# Reviewing nanobody mutations against ribosomal protein uS17c

Target, small ribosomal subunit protein uS17c from Ochrophyta: MAKKQRIGVVVSDKAEKTVTVAIKIRYQHPKYLKTLTKIKKYLVHDENSSSKIGDIILIEETAPISKRKYWKIKEIISIYQELK

Starting nanobody (VHH): DVQLVESGGGLVQPGGSLRLSCAASGRTFSNRAMGWFRQAPGKEREFVVAITRKGSTADAVSLEGRFTISRDNAKNTVYLQINSLRPEDTAVYYCASPGPYKRRPDDIEELFAYWGQGTLVTVSS

Predicted starting complex, target first:
């Protein structure tokens, strides 16, 4: 069974070997035709502490590392540097 | 600069398939992620699918399974295969390429600075 892959933005890097990745999901309420935005947050294992807030990363589903952590970094797509 | 030209849009029946192309010119293509977005009439533009420089892909959570992105670096071209077309897939489809951030990103759309003109896909009953 193919592992799920997601792309999102790192929004927290304060925990050791863990980053939080946010993905915005826009959908329309099927009855009221109202556009809604939902932010889904994922706890992602970052073994090498290689990503920081603002990075865009591809994450891959993995066997649970803890109760709430079953994603790992597969690829860093873009690195954000605050001062360039 | 990068110039992106989409093609392959048209009128299709529900349940059909369509392959869109995006020809890139200008700066380096093969070292960049590429993405497809779409904008339905009266709606905000939304992420569809992306491919990384290494060839990994991920589609939007709400669209899983019907959209496949691929790339041909020799031709500087990105493709979007759309299967099982539905009327709600009617939209202008845009190819996009990364560029400088204007601010710290809070969504994947912020990765992309260069956009094509779009190609219209109409799915009618």
């Amino acid at each position: 069974m193919a592992k799920k892959q997601r792309i999102g933005v790192v929004v927290s890097d304060k925990a050791e070997k863990t980053v939080t990745v946010a993905i915005k999901i826009r959908y329309q309420h099927p009855k009221y035709l109202k556009t809604l935005t939902k932010i889904k947050k994922y706890l992602v294992h970052d073994e090498n502490s290689s990503s920081k807030i603002g990075d865009i990363i591809l994450i891959e589903e993995t066997a649970p590392i803890s109760k709430r952590k079953y994603w790992k970094i597969k690829e860093i797509i873009s690195i954000y540097q605050e001062l360039k | 600069d990068v110039q992106l030209v989409e093609s392959g849009g048209g009128l299709v029946q529900p349940g059909g398939s369509l392959r869109l192309s995006c020809a890139a010119s200008g700066r380096t293509f093969s070292n960049r992620a590429m993405g497809w977005f779409r904008q339905a009439p009266g709606k905000e533009r939304e992420f569809v699918v992306a491919i990384t420089r290494k060839g990994s892909t991920a589609d939007a959570v709400s669209l899983e399974g019907r959209f496949t992105i691929s790339r041909d670096n020799a031709k500087n071209t990105v493709y979007l295969q759309i299967n099982s077309l539905r009327p709600e897939d009617t939209a202008v489809y845009y190819c996009a390429s990364p560029g400088p951030y204007k601010r710290r990103p809070d969504d994947i759309e912020e990765l992309f600075a260069y956009w094509g003109q779009g190609t219209l896909v109409t799915v009618s009953s």

The site spans target strands bearing nonpolar Ile7, Val9, Ile56 and Ile77, along with charged Arg6, Lys24, Arg26 and Glu75 and a loop around Tyr80. Initially, the binder's CDR2 meets target Ile7, Glu75 and Ile77, its CDR3 reaches from Lys24 to Tyr80, and its framework pairs with both arginines. Numbering is sequential along each chain and follows no antibody scheme.

All structures and outcomes here are computed predictions, and binding has not been measured. Each design is compared with its parent, the best design so far.

## Tyr101Asn, Pro105Val and Ile108Val

With Tyr101Asn, Pro105Val and Ile108Val in CDR3, the design is superior by the score and becomes the parent. Tyr101 lies against target Ile56 and Tyr80 and hydrogen-bonds to Ser78. Asn101 keeps that bond and adds others to the backbone of target Gly54, Ser78 and Gln81. Val105 largely withdraws, while Val108 extends its predecessor's contact with target Ile7 to Gly8, Val9 and Ile56. No one mutation can take the credit.

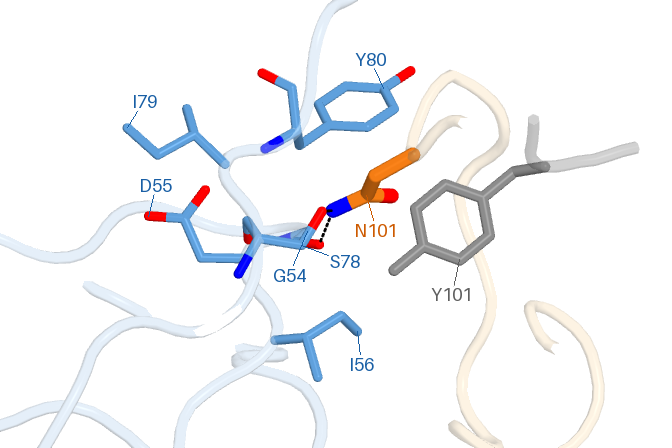
Tyr101Asn near target Gly54, Ser78 and Tyr80, with the old side chain overlaid in gray, the new in orange and target residues in blue. The close-ups each come from a single predicted structure, whose polar contacts are dashed; only those that persist from model to model count as bonds in the text.

## Ala58Ile

Ala58Ile, in CDR2, is expected to hurt greatly. Alanine rests against target Arg6 and Ile7, whereas isoleucine meets Ile7 and Leu58. Binder Phe47, Ser56 and Val61 each lose packing, suggesting that the branched side chain crowds a close-fitting region.

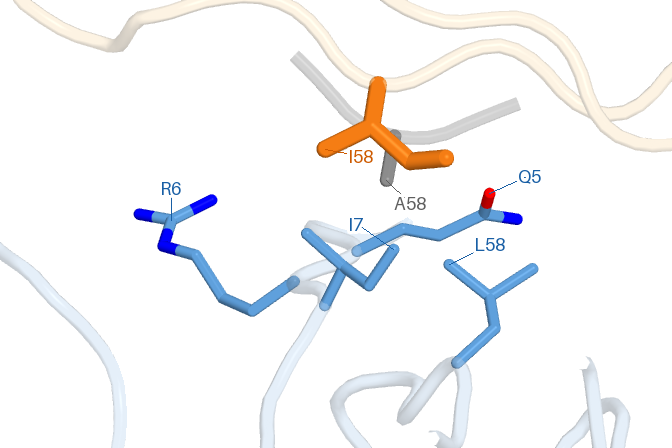
Ala58Ile beside target Arg6, Ile7 and Leu58.

## Ser56Asn, Asn101Val and Glu109Lys

Combining Ser56Asn, Asn101Val and Glu109Lys gives a design far inferior by the score. In CDR2, Asn56 retains serine's bond to target Glu75. In CDR3, Val101 loses asparagine's hydrogen bonds, and Lys109 replaces salt bridges to target Lys24 and Arg26 with a positive charge near Arg26. Either CDR3 mutation could explain the decline.

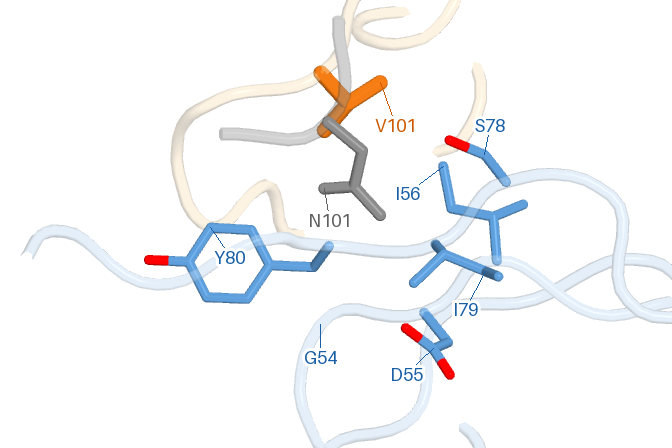
Asn101Val among target Gly54, Ser78 and Tyr80.

## Thr52His, Asp59Glu and Asp107Asn

Thr52His, Asp59Glu and Asp107Asn together are expected to hurt badly. The binder cannot be placed reliably, so its new contacts are unknown. In the parent, Thr52 hydrogen-bonds to target Glu75, Asp107 pairs with target Lys24, and Asp59 is peripheral. A bulky ring at 52 or the lost charge at 107 may be responsible.

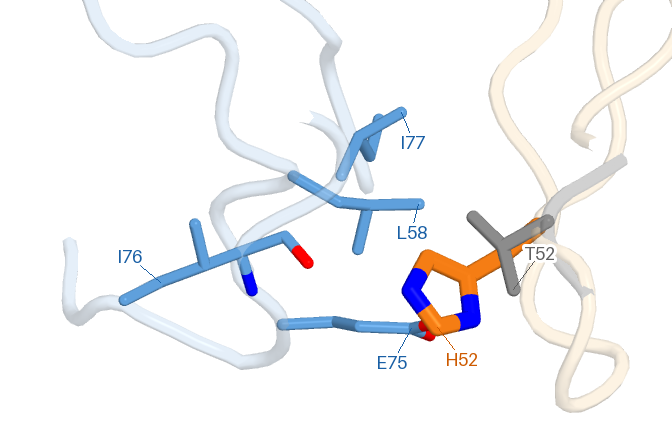
Thr52His overlaid on the parent's pose, near target Glu75 and Ile77.

## Arg104Tyr

On its own, Arg104Tyr in CDR3 is far inferior by the score. Arginine lies along target Ile53 and Tyr80, but tyrosine finds no lasting contact, and binder Asn101 loses its backbone bond to target Gln81. A rigid ring apparently cannot follow the path of the long, flexible side chain.

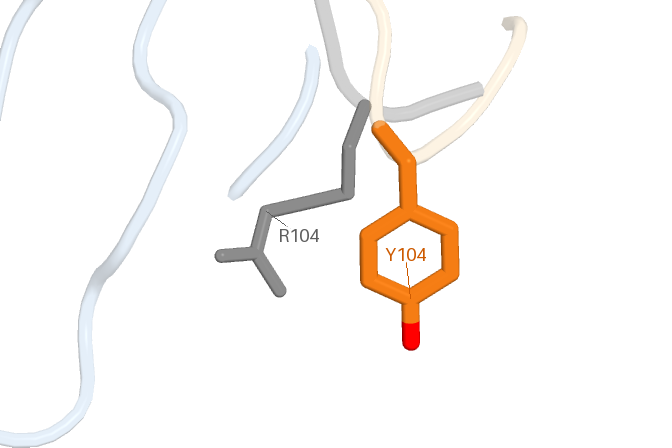
Arg104Tyr with the parent overlaid on the new pose and no target residue near enough to draw.

## Lys54Asp, Thr57Val and Asp106Ser

The design carrying Lys54Asp, Thr57Val and Asp106Ser is inferior by the score. Position 54 in CDR2 still lies against target Glu75, but now brings a like charge, and binder Ser56 loses its bond to that glutamate. Repulsion is a plausible cause. Val57 gains a backbone bond to target Gln5, while position 106 stays marginal.

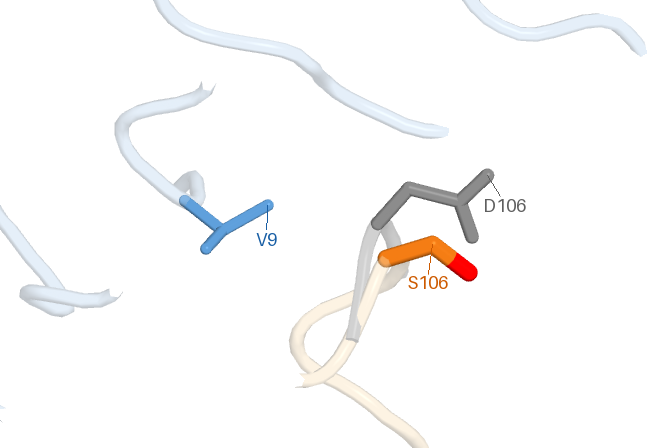
Asp106Ser near target Val9.

## Thr52Gly, Lys102Asn and Asp107Thr

Thr52Gly, Lys102Asn and Asp107Thr leave the score essentially unchanged, and the parent stays. Gly52 gives up threonine's bond to target Glu75, Thr107 loses the salt bridge to target Lys24, and Asn102 remains against target Leu83. New backbone bonds from binder Arg53 and Lys54 to Glu75 may compensate, as may a bridge from binder Glu46 to target Arg26.

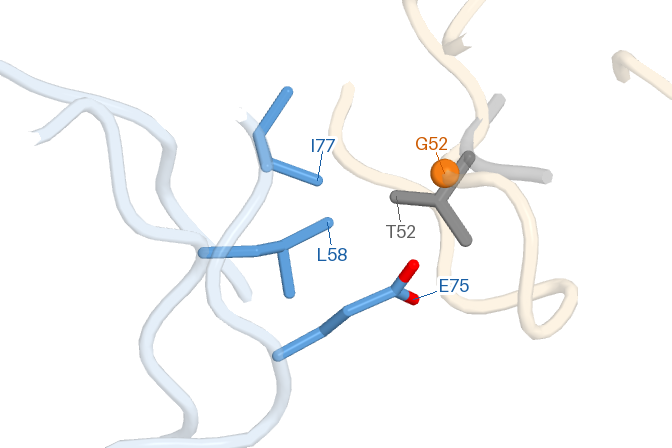
Thr52Gly beside target Leu58, Glu75 and Ile77.

## Thr52Ala, Asn101His and Arg103Tyr

Together, Thr52Ala, Asn101His and Arg103Tyr are expected to hurt severely. Ala52 keeps its packing but loses the hydrogen bond to target Glu75. His101 still bonds to target Gly54 but releases Ser78 and Gln81. Tyr103 engages target Tyr80 more closely than arginine does, apparently without offsetting those losses.

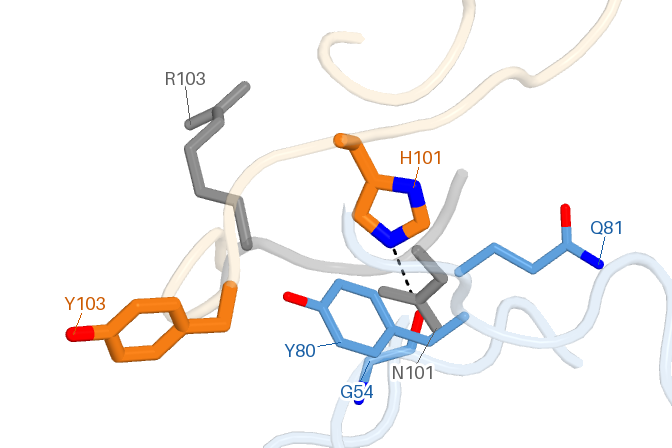
Asn101His and Arg103Tyr near target Gly54, Tyr80 and Gln81, with the parent overlaid.

## Asn101Tyr and Lys102Glu

Pairing the reversion Asn101Tyr with Lys102Glu is far inferior by the score. No dependable arrangement of the complex emerges. Tyrosine probably cannot reproduce asparagine's bonds to the target backbone, though its effect cannot be separated from the charge reversal at 102, which contacts target Leu83 in the parent.

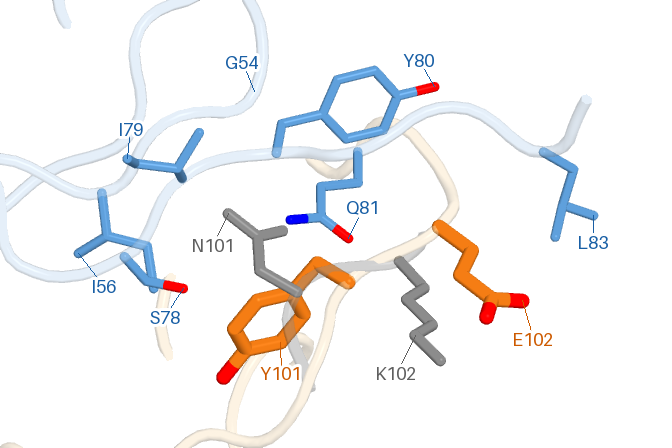
Asn101Tyr and Lys102Glu with target Ser78, Tyr80 and Leu83.

## Asp107Gly

Asp107Gly, in CDR3, is expected to hurt. Aspartate both leans on target Lys24 and pairs with its charge, while glycine only grazes it. The earlier design with Thr107 keeps the packing and holds level, so lost side-chain contact or added loop flexibility may matter as well as charge.

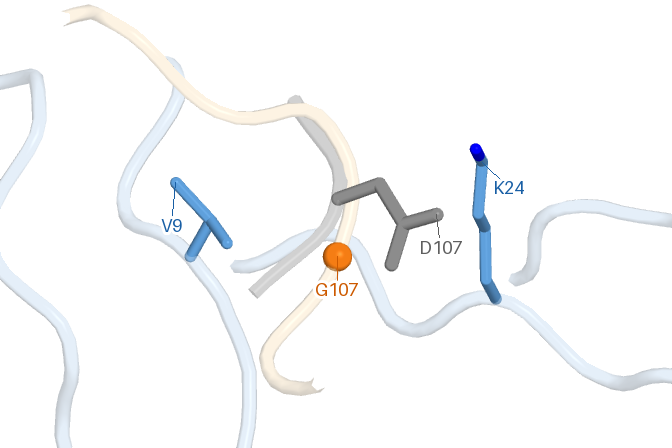
Asp107Gly beside target Val9 and Lys24.

## Ala58Gly, Lys102Ser and Arg103Met

By the score, Ala58Gly with Lys102Ser and Arg103Met is inferior to the parent. Gly58 loses alanine's packing against target Arg6 and Ile7, while binder Asp59 gains a backbone bond with target Gln5. Contacts at 102 and 103 change little, but neighbouring Asn101 loses a bond to target Ser78, which may contribute.

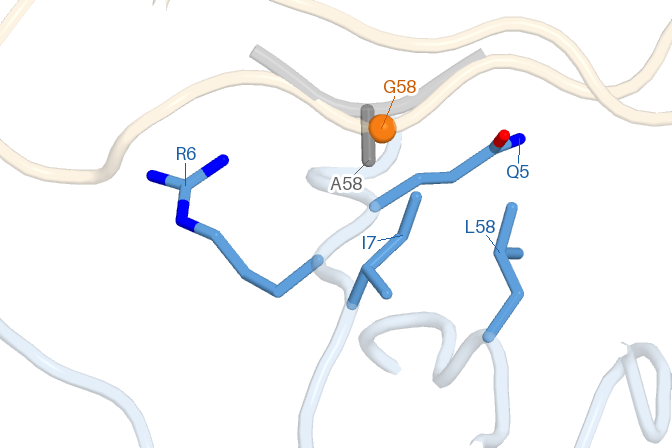
Ala58Gly near target Gln5, Arg6 and Ile7.

## Lys54Glu, Ala58Pro and Arg103Ser

Lys54Glu, Ala58Pro and Arg103Ser are expected to hurt greatly as a set. The binder's placement is too uncertain to read contacts from. Glu54 could repel target Glu75, which the parent's lysine touches, and proline could distort CDR2 beside target Ile7. The replaced Arg103 has little contact to lose.

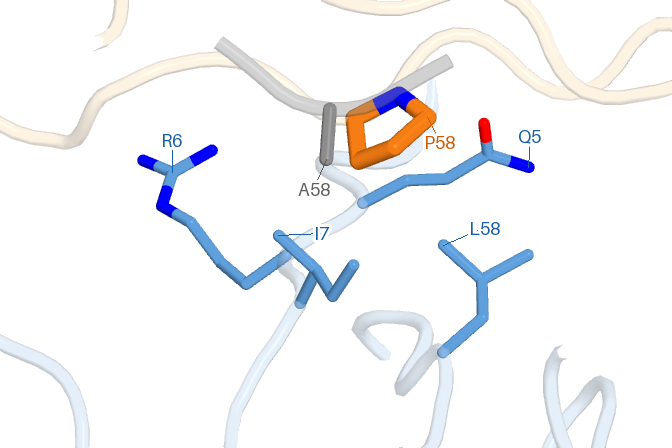
Ala58Pro with target Arg6, Ile7 and Leu58.

## Asn101Asp

Asn101Asp alone makes the design far inferior by the score. The hydrogen bonds to target Gly54, Ser78 and Gln81 disappear, leaving only a faint contact with Gln81. Aspartate has nearly the same shape as asparagine, but its side chain is charged and cannot donate a hydrogen bond. This suggests that the site depends on the neutral amide.

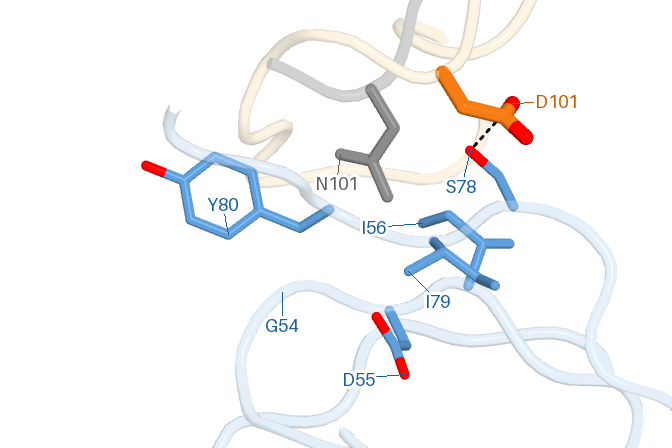
Asn101Asp among target Gly54, Ser78 and Tyr80.

## Ala58Tyr and Lys102Arg

Introducing Ala58Tyr and Lys102Arg is expected to hurt badly. Like isoleucine, Tyr58 trades target Arg6 for Leu58, and framework contacts with target Arg26 and Ile7 are lost. Arg102 preserves the contact with target Leu83, so bulk at 58 is the likelier cause.

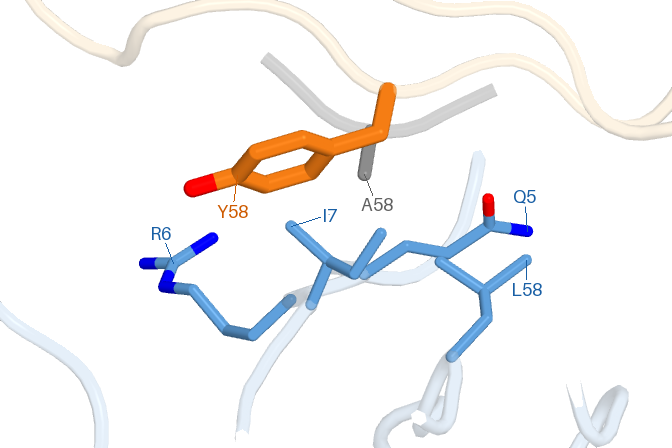
Ala58Tyr beside target Arg6, Ile7 and Leu58.

## Ala58Gly and Lys102Asp

Ala58Gly with Lys102Asp is superior by the score, and both mutations carry forward. Gly58 makes little contact itself, but binder Asp59 again bonds backbone to backbone with target Gln5, perhaps because glycine permits a closer approach. Asp102 stays against target Leu83. Gly58 also appears in an inferior design, so the accompanying mutations seem to matter; here binder Asn101 keeps all its bonds.

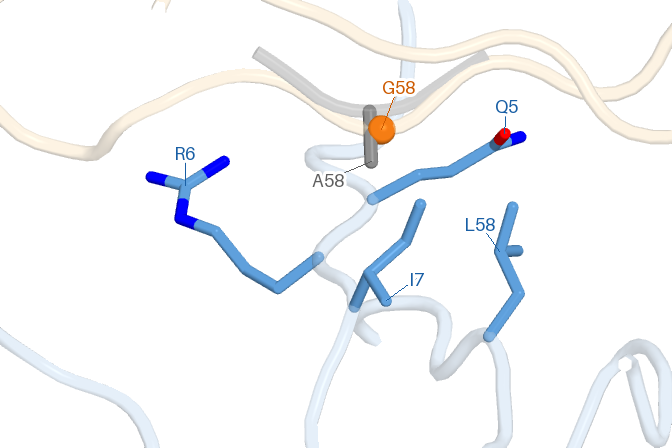
Ala58Gly near target Gln5, Ile7 and Leu58.

## Ala50Val and Arg53His

Ala50Val and Arg53His, both in CDR2, are expected to make little difference and are not kept. Val50 fits against target Ile7, which alanine hardly reaches, while position 53 remains peripheral. Framework Glu64 loses its salt bridge to target Arg6, possibly cancelling the added packing.

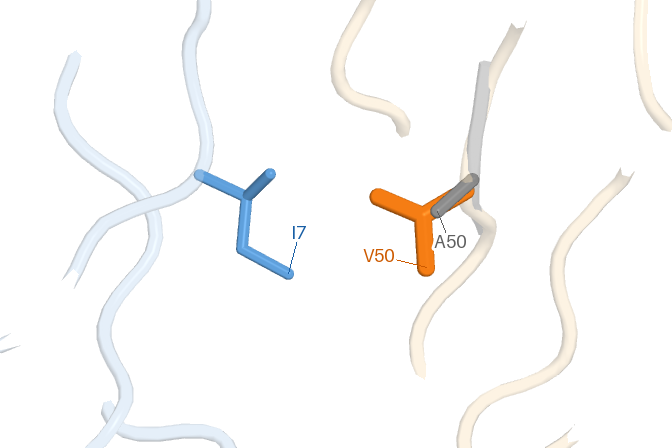
Ala50Val beside target Ile7.

## Thr57Gln and Asn101Met

With Thr57Gln and Asn101Met, the design is inferior by the score. Either residue at 57 only skims target Gln5 and Leu58. Met101 touches target Ser78 but makes none of asparagine's hydrogen bonds, which is the more probable source of the decline.

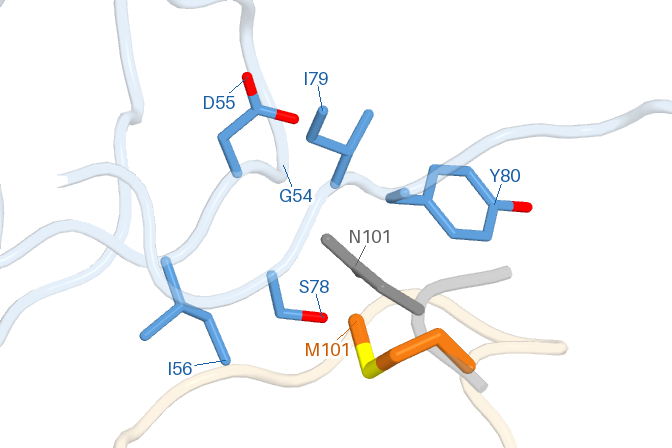
Asn101Met among target Gly54, Ser78 and Tyr80.

## Ala33Leu

Ala33Leu, in CDR1, is expected to help and is carried forward. Alanine scarcely reaches target Ile77, whereas leucine settles against it. The longer nonpolar side chain probably fills a gap over this hydrophobic residue while leaving the polar contacts intact.

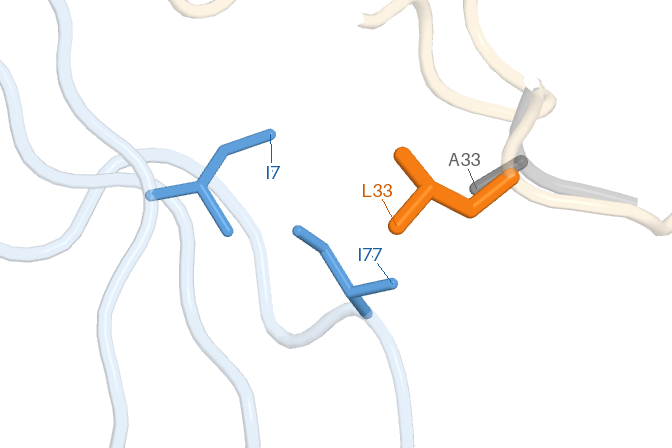
Ala33Leu near target Ile7 and Ile77.

## Asp102Asn

Asp102Asn, in CDR3, is about level with the parent by the score, so aspartate stays. Both residues rest on target Leu83, and asparagine adds a backbone bond to it without evident benefit. A negative charge at 102 therefore seems unnecessary.

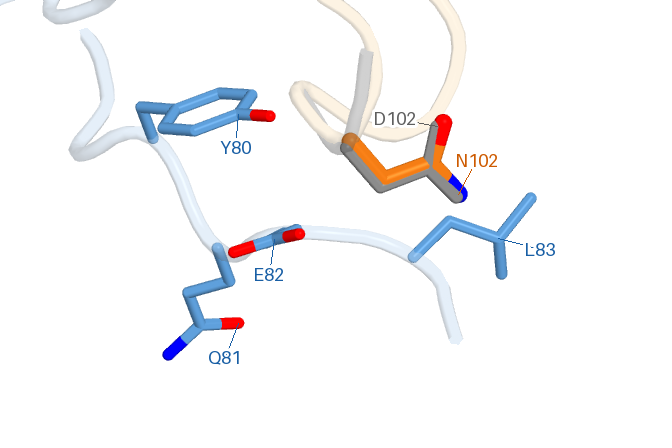
Asp102Asn beside target Gln81, Glu82 and Leu83.

## The resulting design

The best design is the one made by adding Ala33Leu, and it also carries Ala58Gly, Tyr101Asn, Lys102Asp, Pro105Val and Ile108Val. It is far superior to the start by the score, and its interface is predicted with confidence.

Final sequence: DVQLVESGGGLVQPGGSLRLSCAASGRTFSNRLMGWFRQAPGKEREFVVAITRKGSTGDAVSLEGRFTISRDNAKNTVYLQINSLRPEDTAVYYCASPGPNDRRVDDVEELFAYWGQGTLVTVSS

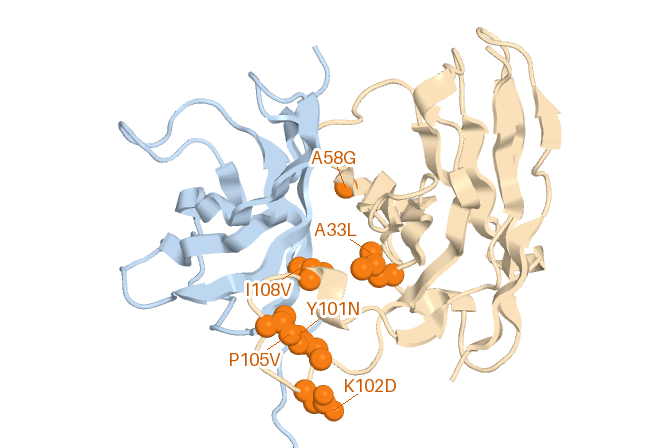
The final complex, with the target pale blue, the binder pale orange and side chains that differ from the start as orange spheres.

## What this target wants from a binder

The predictions most clearly favor asparagine at binder position 101, where a small neutral amide can hydrogen-bond to the target around Gly54 and Ser78. Every design replacing it is inferior, although only the aspartate design isolates the position. Nearby, Arg104 is favored over tyrosine against target Ile53 and Tyr80, while position 102 accepts aspartate or asparagine.

Over the target's nonpolar strands, the favored design places Leu33 on Ile77, Val108 across Ile7, Val9 and Ile56, and Leu111 on Ile56. Of these, only Leu33 is supported by a single mutation. Added bulk does not suit every position: binder residue 58 is best kept as glycine or alanine, since designs with isoleucine, tyrosine or proline there are far inferior.

Around that patch, the predictions favor complementary polar groups. Binder Asp107 and Glu109 meet the target's Lys24 and Arg26 region, framework Glu64 pairs with target Arg6, and binder Thr52 and Ser56 hydrogen-bond to target Glu75. Some of these contacts appear replaceable when others form. Glycine at 107 is expected to hurt, and the combined mutations suggest avoiding like charges, namely an acid at 54 beside target Glu75 or a lysine at 109 beside target Arg26.